Side-chain changes in a nanobody designed against PhnA

The target was the bacterial PhnA protein.

Target sequence: MEPRDASGHILQDGDSVTLAKDLKVKGMPKVLKRGETLKNIKVESDTSIECKIGKSTISVIAAFVKKKK

Starting nanobody, numbered sequentially along the chain as the target is: QVQLVESGGGLVQAGGSLRLSCAASGFTLSDYVVGWYRQAPGKEREFVAAINVSDGSTYYADSVKGRFTISRDNAKNTVYLQMNSLKPEDTAVYYCAVAEGWAIIYKKLRFYWGQGTQVTVSS

The predicted pose of the binder on its target:
Amino acid sequence: MEPRDASGHILQDGDSVTLAKDLKVKGMPKVLKRGETLKNIKVESDTSIECKIGKSTISVIAAFVKKKK
Amino acid sequence: QVQLVESGGGLVQAGGSLRLSCAASGFTLSDYVVGWYRQAPGKEREFVAAINVSDGSTYYADSVKGRFTISRDNAKNTVYLQMNSLKPEDTAVYYCAVAEGWAIIYKKLRFYWGQGTQVTVSS
Repeated sequence: MEPRDASGHILQDGDSVTLAKDLKVKGMPKVLKRGETLKNIKVESDTSIECKIGKSTISVIAAFVKKKK
Repeated sequence: QVQLVESGGGLVQAGGSLRLSCAASGFTLSDYVVGWYRQAPGKEREFVAAINVSDGSTYYADSVKGRFTISRDNAKNTVYLQMNSLKPEDTAVYYCAVAEGWAIIYKKLRFYWGQGTQVTVSS
């Protein structure tokens, strides 16, 4: 079962997404801003995705992103 | 040992209201995000609403904005979903879920799920 974005679209490895809301990342002081693009995601679970920010890897709840076309 | 118990589901007429509860035992909700998801027969599970229990910030699916309100009671270790102006399309099993945050560095986000509570909205 694959994760779905904020609009219900299936997310797959390699997709790019935008943030649907500002997201505080636990373990970082940084807040990711609504509309920020995350490229080359990886599916992590049926509810979450993984992506890189600089050298760091984060996991994000899929319902809080929107798939880019 | 984490346990989530949903309650408050039932049968209601269109236009009516219900309040769902998600009570946690085995640890406190204060550092977590609590979300509600729902699944109607023959459909995939969809996101409804979430709250960061520590700061009270919320996020809603577009289909429920203005009708549903998610809230917390930290003294009771419980999160609520107030559902107003219910429509037949809201009929589903509603699941409470707990995650460590909106996003997290260096580890997988894991959800812990409750058993679900049925909500049926008749026309």

All structures and binding effects described here were inferred by computation, and none was observed experimentally.

1. Against the running best, at this stage the starting design, L109I was predicted to leave binding about unchanged. Leu109, in the binder's CDR3, lay against Ser59, Val60 and Ile61 on a target strand, and isoleucine covered the same residues. Its backbone kept a hydrogen bond to target Glu44 but lost that to Ser59, which the backbone of binder Lys107 took up. The surface appeared to accept either aliphatic isomer, and leucine was retained.

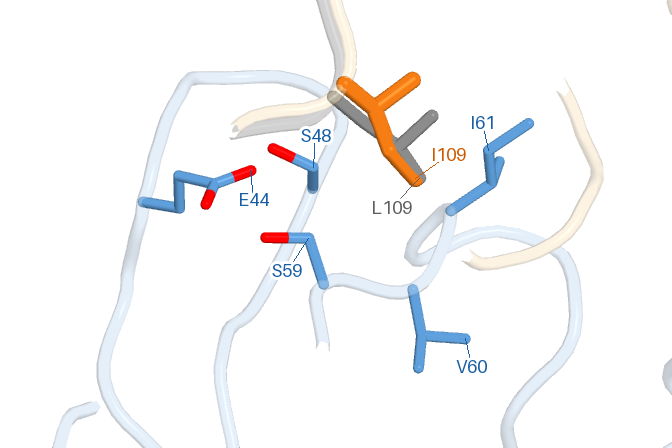
The L109I change beside target Glu44, Ser59, Val60 and Ile61, with the old side chain in gray, the new one in orange and target residues in blue. In every panel, a dashed line is a polar contact in that particular model; only those that persist from model to model count as bonds in the text.

2. From what the model indicated, D31L likely had little effect on binding. Asp31, in CDR1 of the binder, only grazed target Lys26, and leucine made no lasting contact with the target. The position probably lay too far out for either a charge or a hydrophobic group to matter, and the change was set aside.

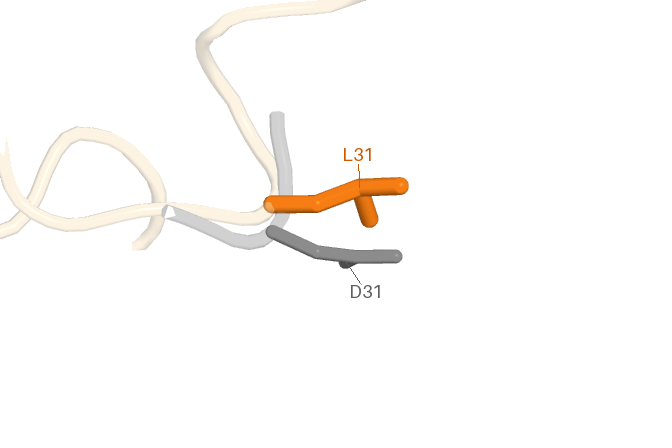
The D31L change, with no target residue near enough to be drawn.

3. Introducing L109K into the binder lowered its predicted affinity for the target. Lysine kept neither the leucine's packing against target Ser59, Val60 and Ile61 nor its backbone hydrogen bonds. A charged group is costly to bury against nonpolar side chains, which may explain why the residue no longer engaged the target. Leucine stayed.

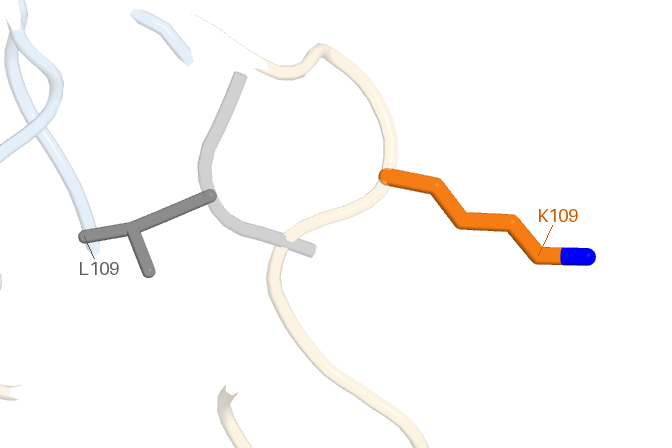
The L109K change, with the old binder laid onto the new pose and no target residue close enough to be drawn.

4. With Y59F, the modelled hold of the binder on the target tightened. Tyr59, in CDR2, rested on target Ala20, Lys21 and Phe64. Phenylalanine preserved these contacts and also reached target Ala6. The tyrosine hydroxyl had made no hydrogen bond to the target, so its removal plausibly let the ring settle into largely nonpolar surroundings at little cost. This variant became the running best.

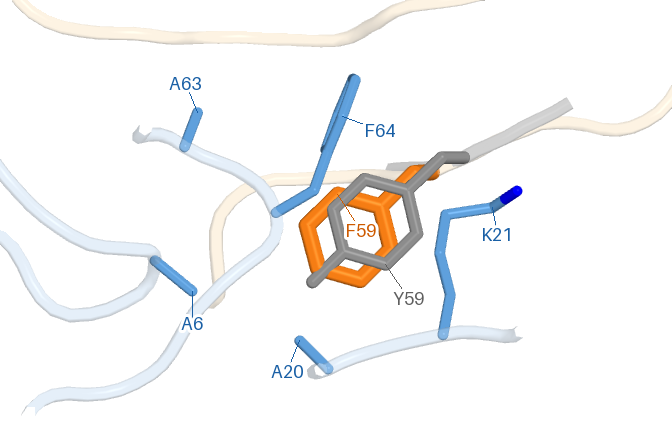
The Y59F change among target Ala6, Ala20, Lys21, Ala63 and Phe64.

5. The I105L variant of the binder roughly kept its predicted affinity. Both residues at this CDR3 position formed a main-chain hydrogen bond with target Lys26 and lay against Gly27 and Met28 in the same loop. Leucine gave up the isoleucine's contacts with target Ser56 and Ile58, which suggested that these mattered little while the loop remained held. The change was not kept.

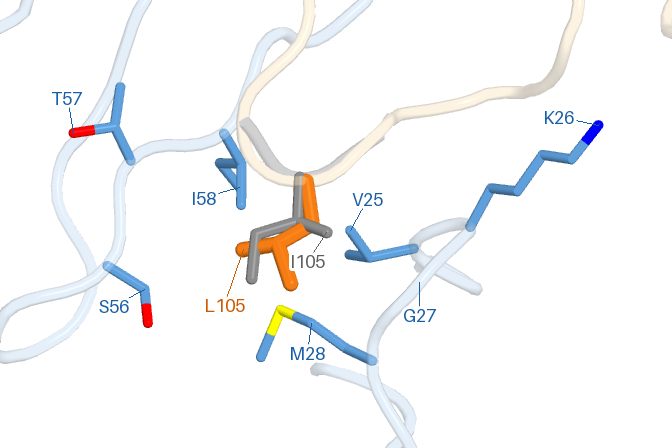
The I105L change near target Lys26, Gly27, Met28, Ser56 and Ile58.

6. After W102P, the binder was expected to show a gain in affinity over the running best. Trp102, in CDR3, had touched target Lys21, Leu23 and Phe64. Proline lost Lys21 but kept the hydrophobic partners and the main-chain hydrogen bond with target Ile61. Binder Val33 now packed against Ile61 and Phe64, and the backbone bond to target Ser59 passed from binder Leu109 to Lys107. Removing the bulky indole may have allowed a closer approach, and proline may also have stiffened the loop. The change was carried forward alongside Y59F.

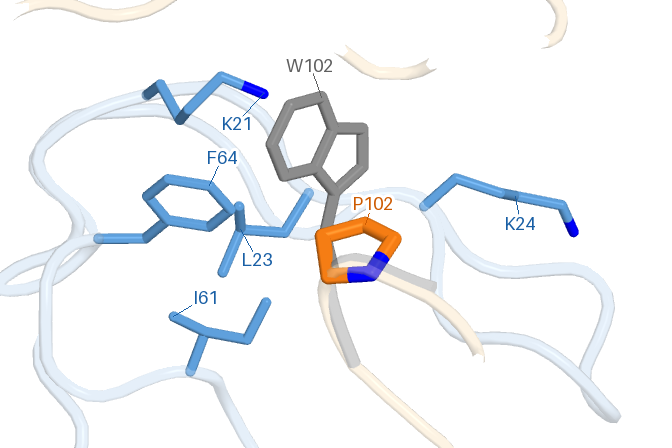
The W102P change beside target Lys21, Leu23, Ile61 and Phe64.

7. Relative to the running best, K108T was predicted to leave the binder about as effective as before. Lys108, in CDR3, lay against target Glu44 without forming a salt bridge. Threonine kept that contact and added a hydrogen bond to it, while the backbone bond to target Ser59 returned from binder Lys107 to Leu109. The new bond may merely have replaced bonds to water, and lysine was retained.

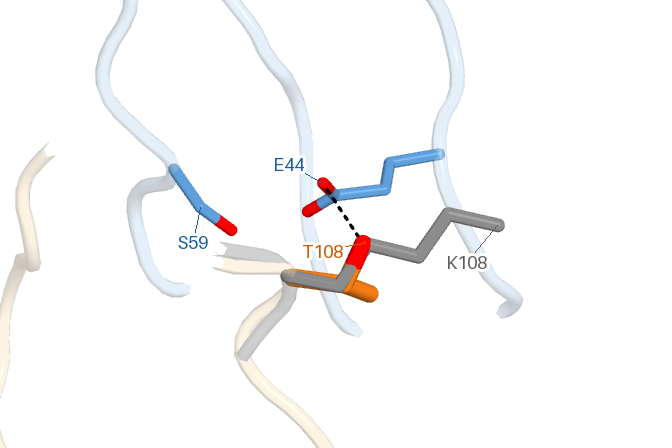
The K108T change near target Glu44 and Ser59.

8. According to the model, P102L likely diminished binding greatly. Like proline, leucine contacted target Leu23 and Phe64 and kept the main-chain bond with Ile61. Binder Leu109 gained a contact with target Ser48, but binder Val33 lost its packing on Ile61, a contact also absent with tryptophan at 102. A larger hydrophobic side chain may have hindered close seating, although so small a shift in contacts did not account for the size of the loss. Proline stayed.

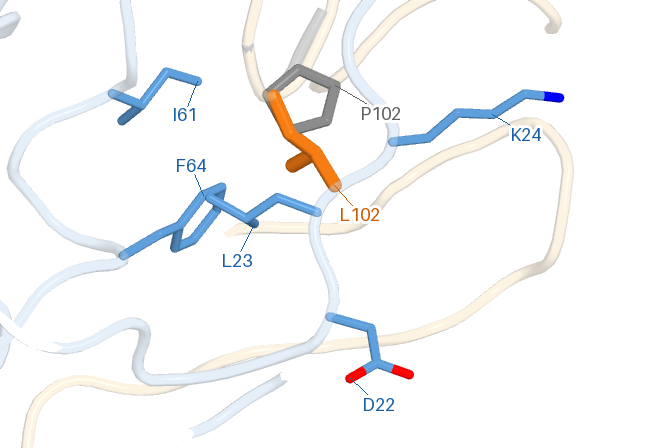
The P102L change beside target Leu23, Ile61 and Phe64.

9. Introducing G101P sharply lowered the binder's computed affinity. Gly101, in CDR3, had only brushed target Ile61, whereas proline packed against target Lys26, and binder Leu109 again reached Ser48. These added contacts did not explain the loss. Glycine can adopt backbone angles closed to proline, so a rigid residue directly before Pro102 may have strained the loop. The change was discarded.

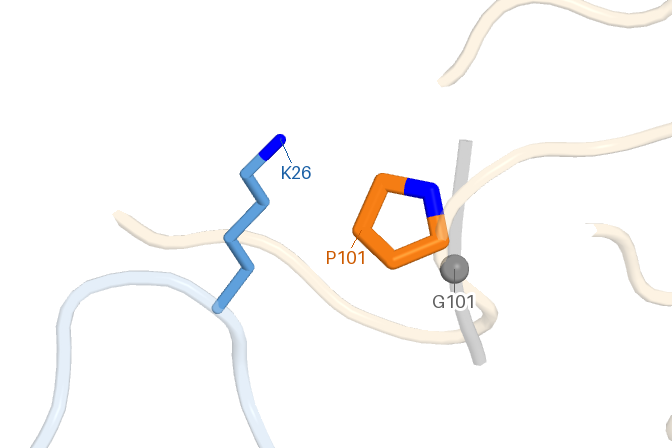
The G101P change next to target Lys26.

10. With K107R, the binder's predicted grip on the target was essentially unchanged. This CDR3 residue engaged target Ser59 through its backbone, and arginine did likewise. The new side chain brought its positive charge close to target Lys26, while binder Leu109 picked up Ser48. Any repulsion was apparently mild or offset, and lysine was kept.

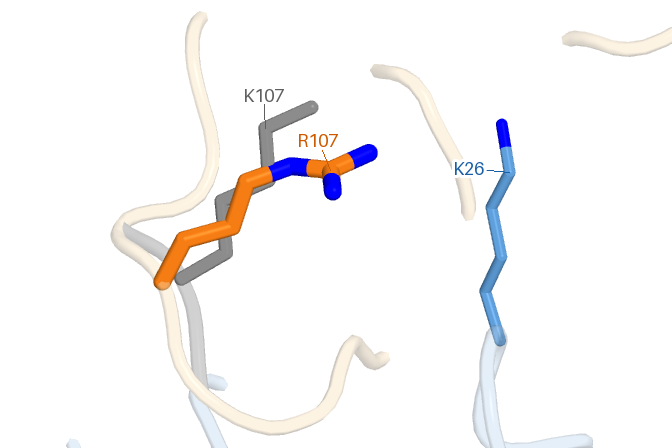
The K107R change near target Lys26.

11. The L109S variant lost much of its predicted affinity. Serine hydrogen-bonded to target Ser59 through both backbone and side chain, but gave up the leucine's packing on Ser59, Val60 and Ile61 and its backbone bond to Glu44. Binder Val33 also parted from Ile61, and binder Lys107 lost its bond to Ser59. Polar bonds seemed a poor exchange for covering the hydrophobic patch, and the variant was dropped.

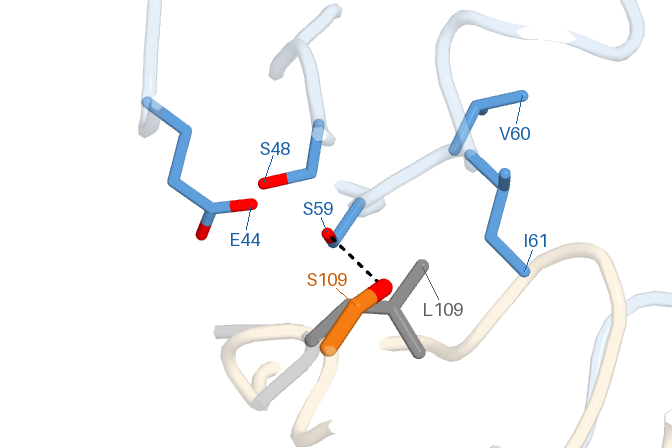
The L109S change facing target Glu44, Ser59, Val60 and Ile61.

12. After L109N, the binder was expected to show a loss in affinity relative to the running best. Asparagine made backbone bonds to target Glu44 and Ser59 and still lay against Ser59, but it left Val60 and Ile61, and binder Lys107 again lost its bond to Ser59. Since asparagine is close to leucine in size, the result suggested that nonpolar character mattered here as well as bulk. Leucine was retained.

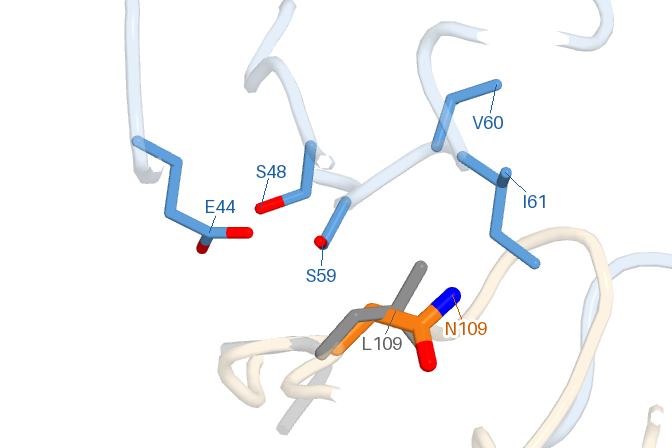
The L109N change beside target Glu44, Ser59, Val60 and Ile61.

13. Against the running best, L109R was predicted to give a far poorer binder. Arginine kept the backbone bond to target Glu44, lay along Ser48, Ser59 and Ile61, and hydrogen-bonded to Ser59, including its main chain. However, both this residue and binder Ala103 lost contact with target Val60, and the bond from binder Lys107 to Ser59 disappeared. The long, charged side chain probably disturbed the fit around Val60, and it was not adopted.

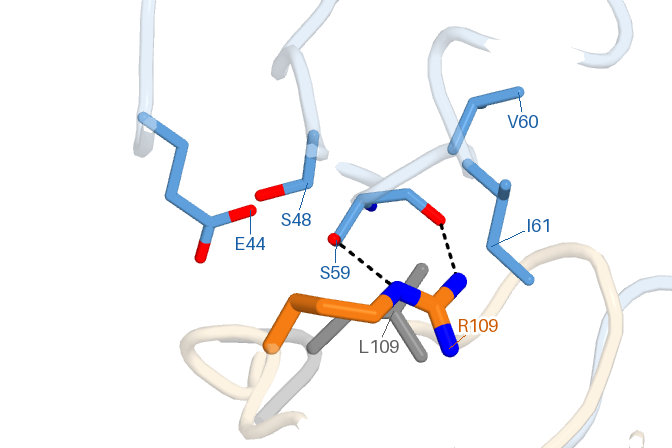
The L109R change among target Glu44, Ser48, Ser59, Val60 and Ile61.

14. The model suggested that A103L likely weakened binding. Ala103, in CDR3, sat against target Val25 and Val60 and formed a main-chain bond with Lys26. Leucine kept these and extended to target Leu23, Leu32 and Ile58, with further contacts appearing from binder Ile105 to Val25 and Leu109 to Ser48. Yet the salt bridge between binder Glu100 and target Lys26 was lost. Filling this hydrophobic recess may have displaced the adjoining loops at a cost greater than the packing gained. Alanine stayed.

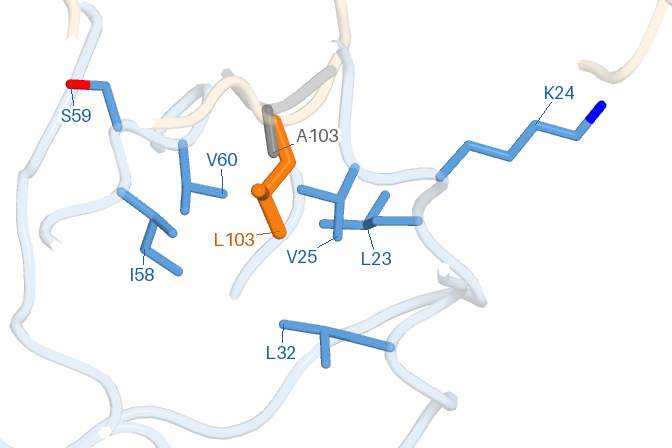
The A103L change among target Leu23, Val25, Leu32, Ile58 and Val60.

15. Introducing P102N into the binder kept its predicted affinity at about the same level. Asparagine preserved the proline's contacts with target Leu23 and Phe64 and the main-chain bond with Ile61, and added a hydrogen bond to target Lys21. Unlike leucine, it left binder Val33 resting on Ile61. The proline ring was thus apparently dispensable, and a compact residue permitting close approach may have been what counted. Proline remained in the running best.

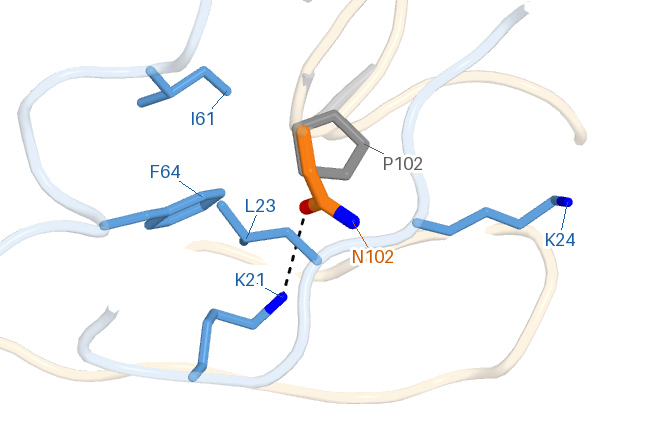
The P102N change beside target Lys21, Leu23, Ile61 and Phe64.

16. With L109F, the modelled hold on the target loosened considerably. Phenylalanine reproduced the leucine's backbone bond to target Glu44 and its packing on Ser59, Val60 and Ile61, and also touched Ser48, so the contacts offered no explanation. A broad, rigid ring may have fitted poorly where leucine and isoleucine were accommodated, in which case hydrophobicity alone was insufficient. The change was rejected.

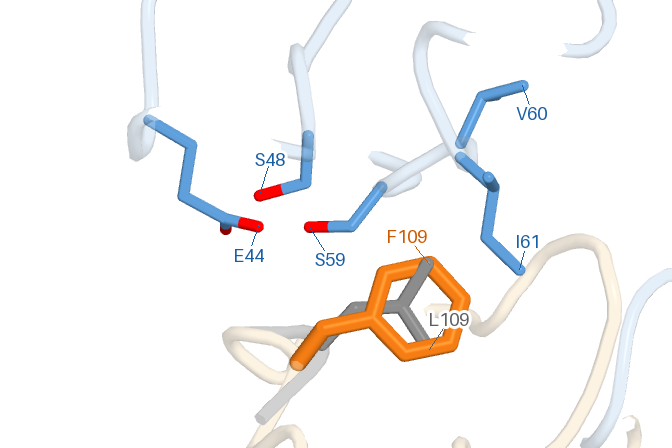
The L109F change against target Glu44, Ser48, Ser59, Val60 and Ile61.

17. The Y106N variant of the binder gained predicted affinity. Tyr106, in CDR3, had packed against and hydrogen-bonded to target Ser56, while its main chain paired with Thr57. Asparagine abandoned Ser56, kept the pairing and added a side-chain hydrogen bond to the Thr57 backbone. A short amide is well suited to satisfying the exposed edge of a strand, and this probably outweighed the lost ring contact. The variant became the running best.

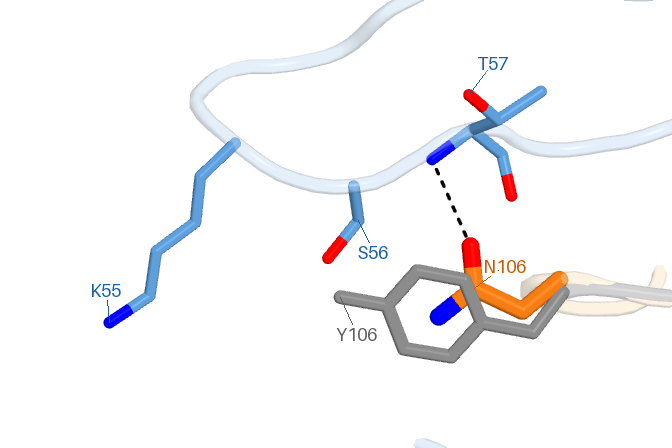
The Y106N change beside target Lys55, Ser56 and Thr57.

The best design overall combined Y59F, W102P and Y106N. It was predicted to bind far better than the starting nanobody, and its interface was modelled with confidence.

Final sequence: QVQLVESGGGLVQAGGSLRLSCAASGFTLSDYVVGWYRQAPGKEREFVAAINVSDGSTFYADSVKGRFTISRDNAKNTVYLQMNSLKPEDTAVYYCAVAEGPAIINKKLRFYWGQGTQVTVSS

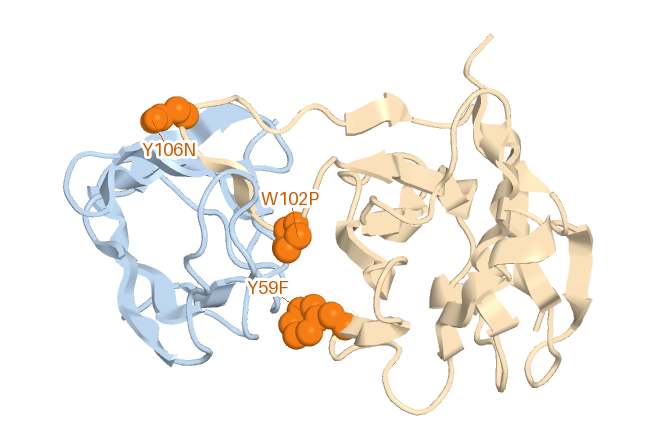
The final complex, with the target in pale blue, the binder in pale orange and the side chains that differ from the start as orange spheres.

Taken together, the predictions favored a binder whose CDR3 runs along the target strand from Thr57 to Ile61, with main-chain bonds from binder positions 102, 104 and 106, while 103 and 105 hold the loop at target Lys26. Binder position 109 did best with leucine or isoleucine over target Val60 and Ile61. Position 102 suited proline or asparagine, 103 alanine and 101 glycine. Asparagine at 106 was preferred at the strand edge, and phenylalanine at 59 against target Ala6, Ala20, Lys21 and Phe64. Binder positions 31, 105, 107 and 108 tolerated the changes tried. The final model also included salt bridges from binder Glu44, Arg45 and Glu100 to target Arg4, Asp46 and Lys26, respectively, although these binder residues were never varied.

The predictions argued against polar, charged or aromatic side chains at 109, large hydrophobic ones at 102 and 103, and proline at 101. Added contacts alone were an unreliable guide, and the modelled target favored side chains that fitted closely without crowding the paired backbones.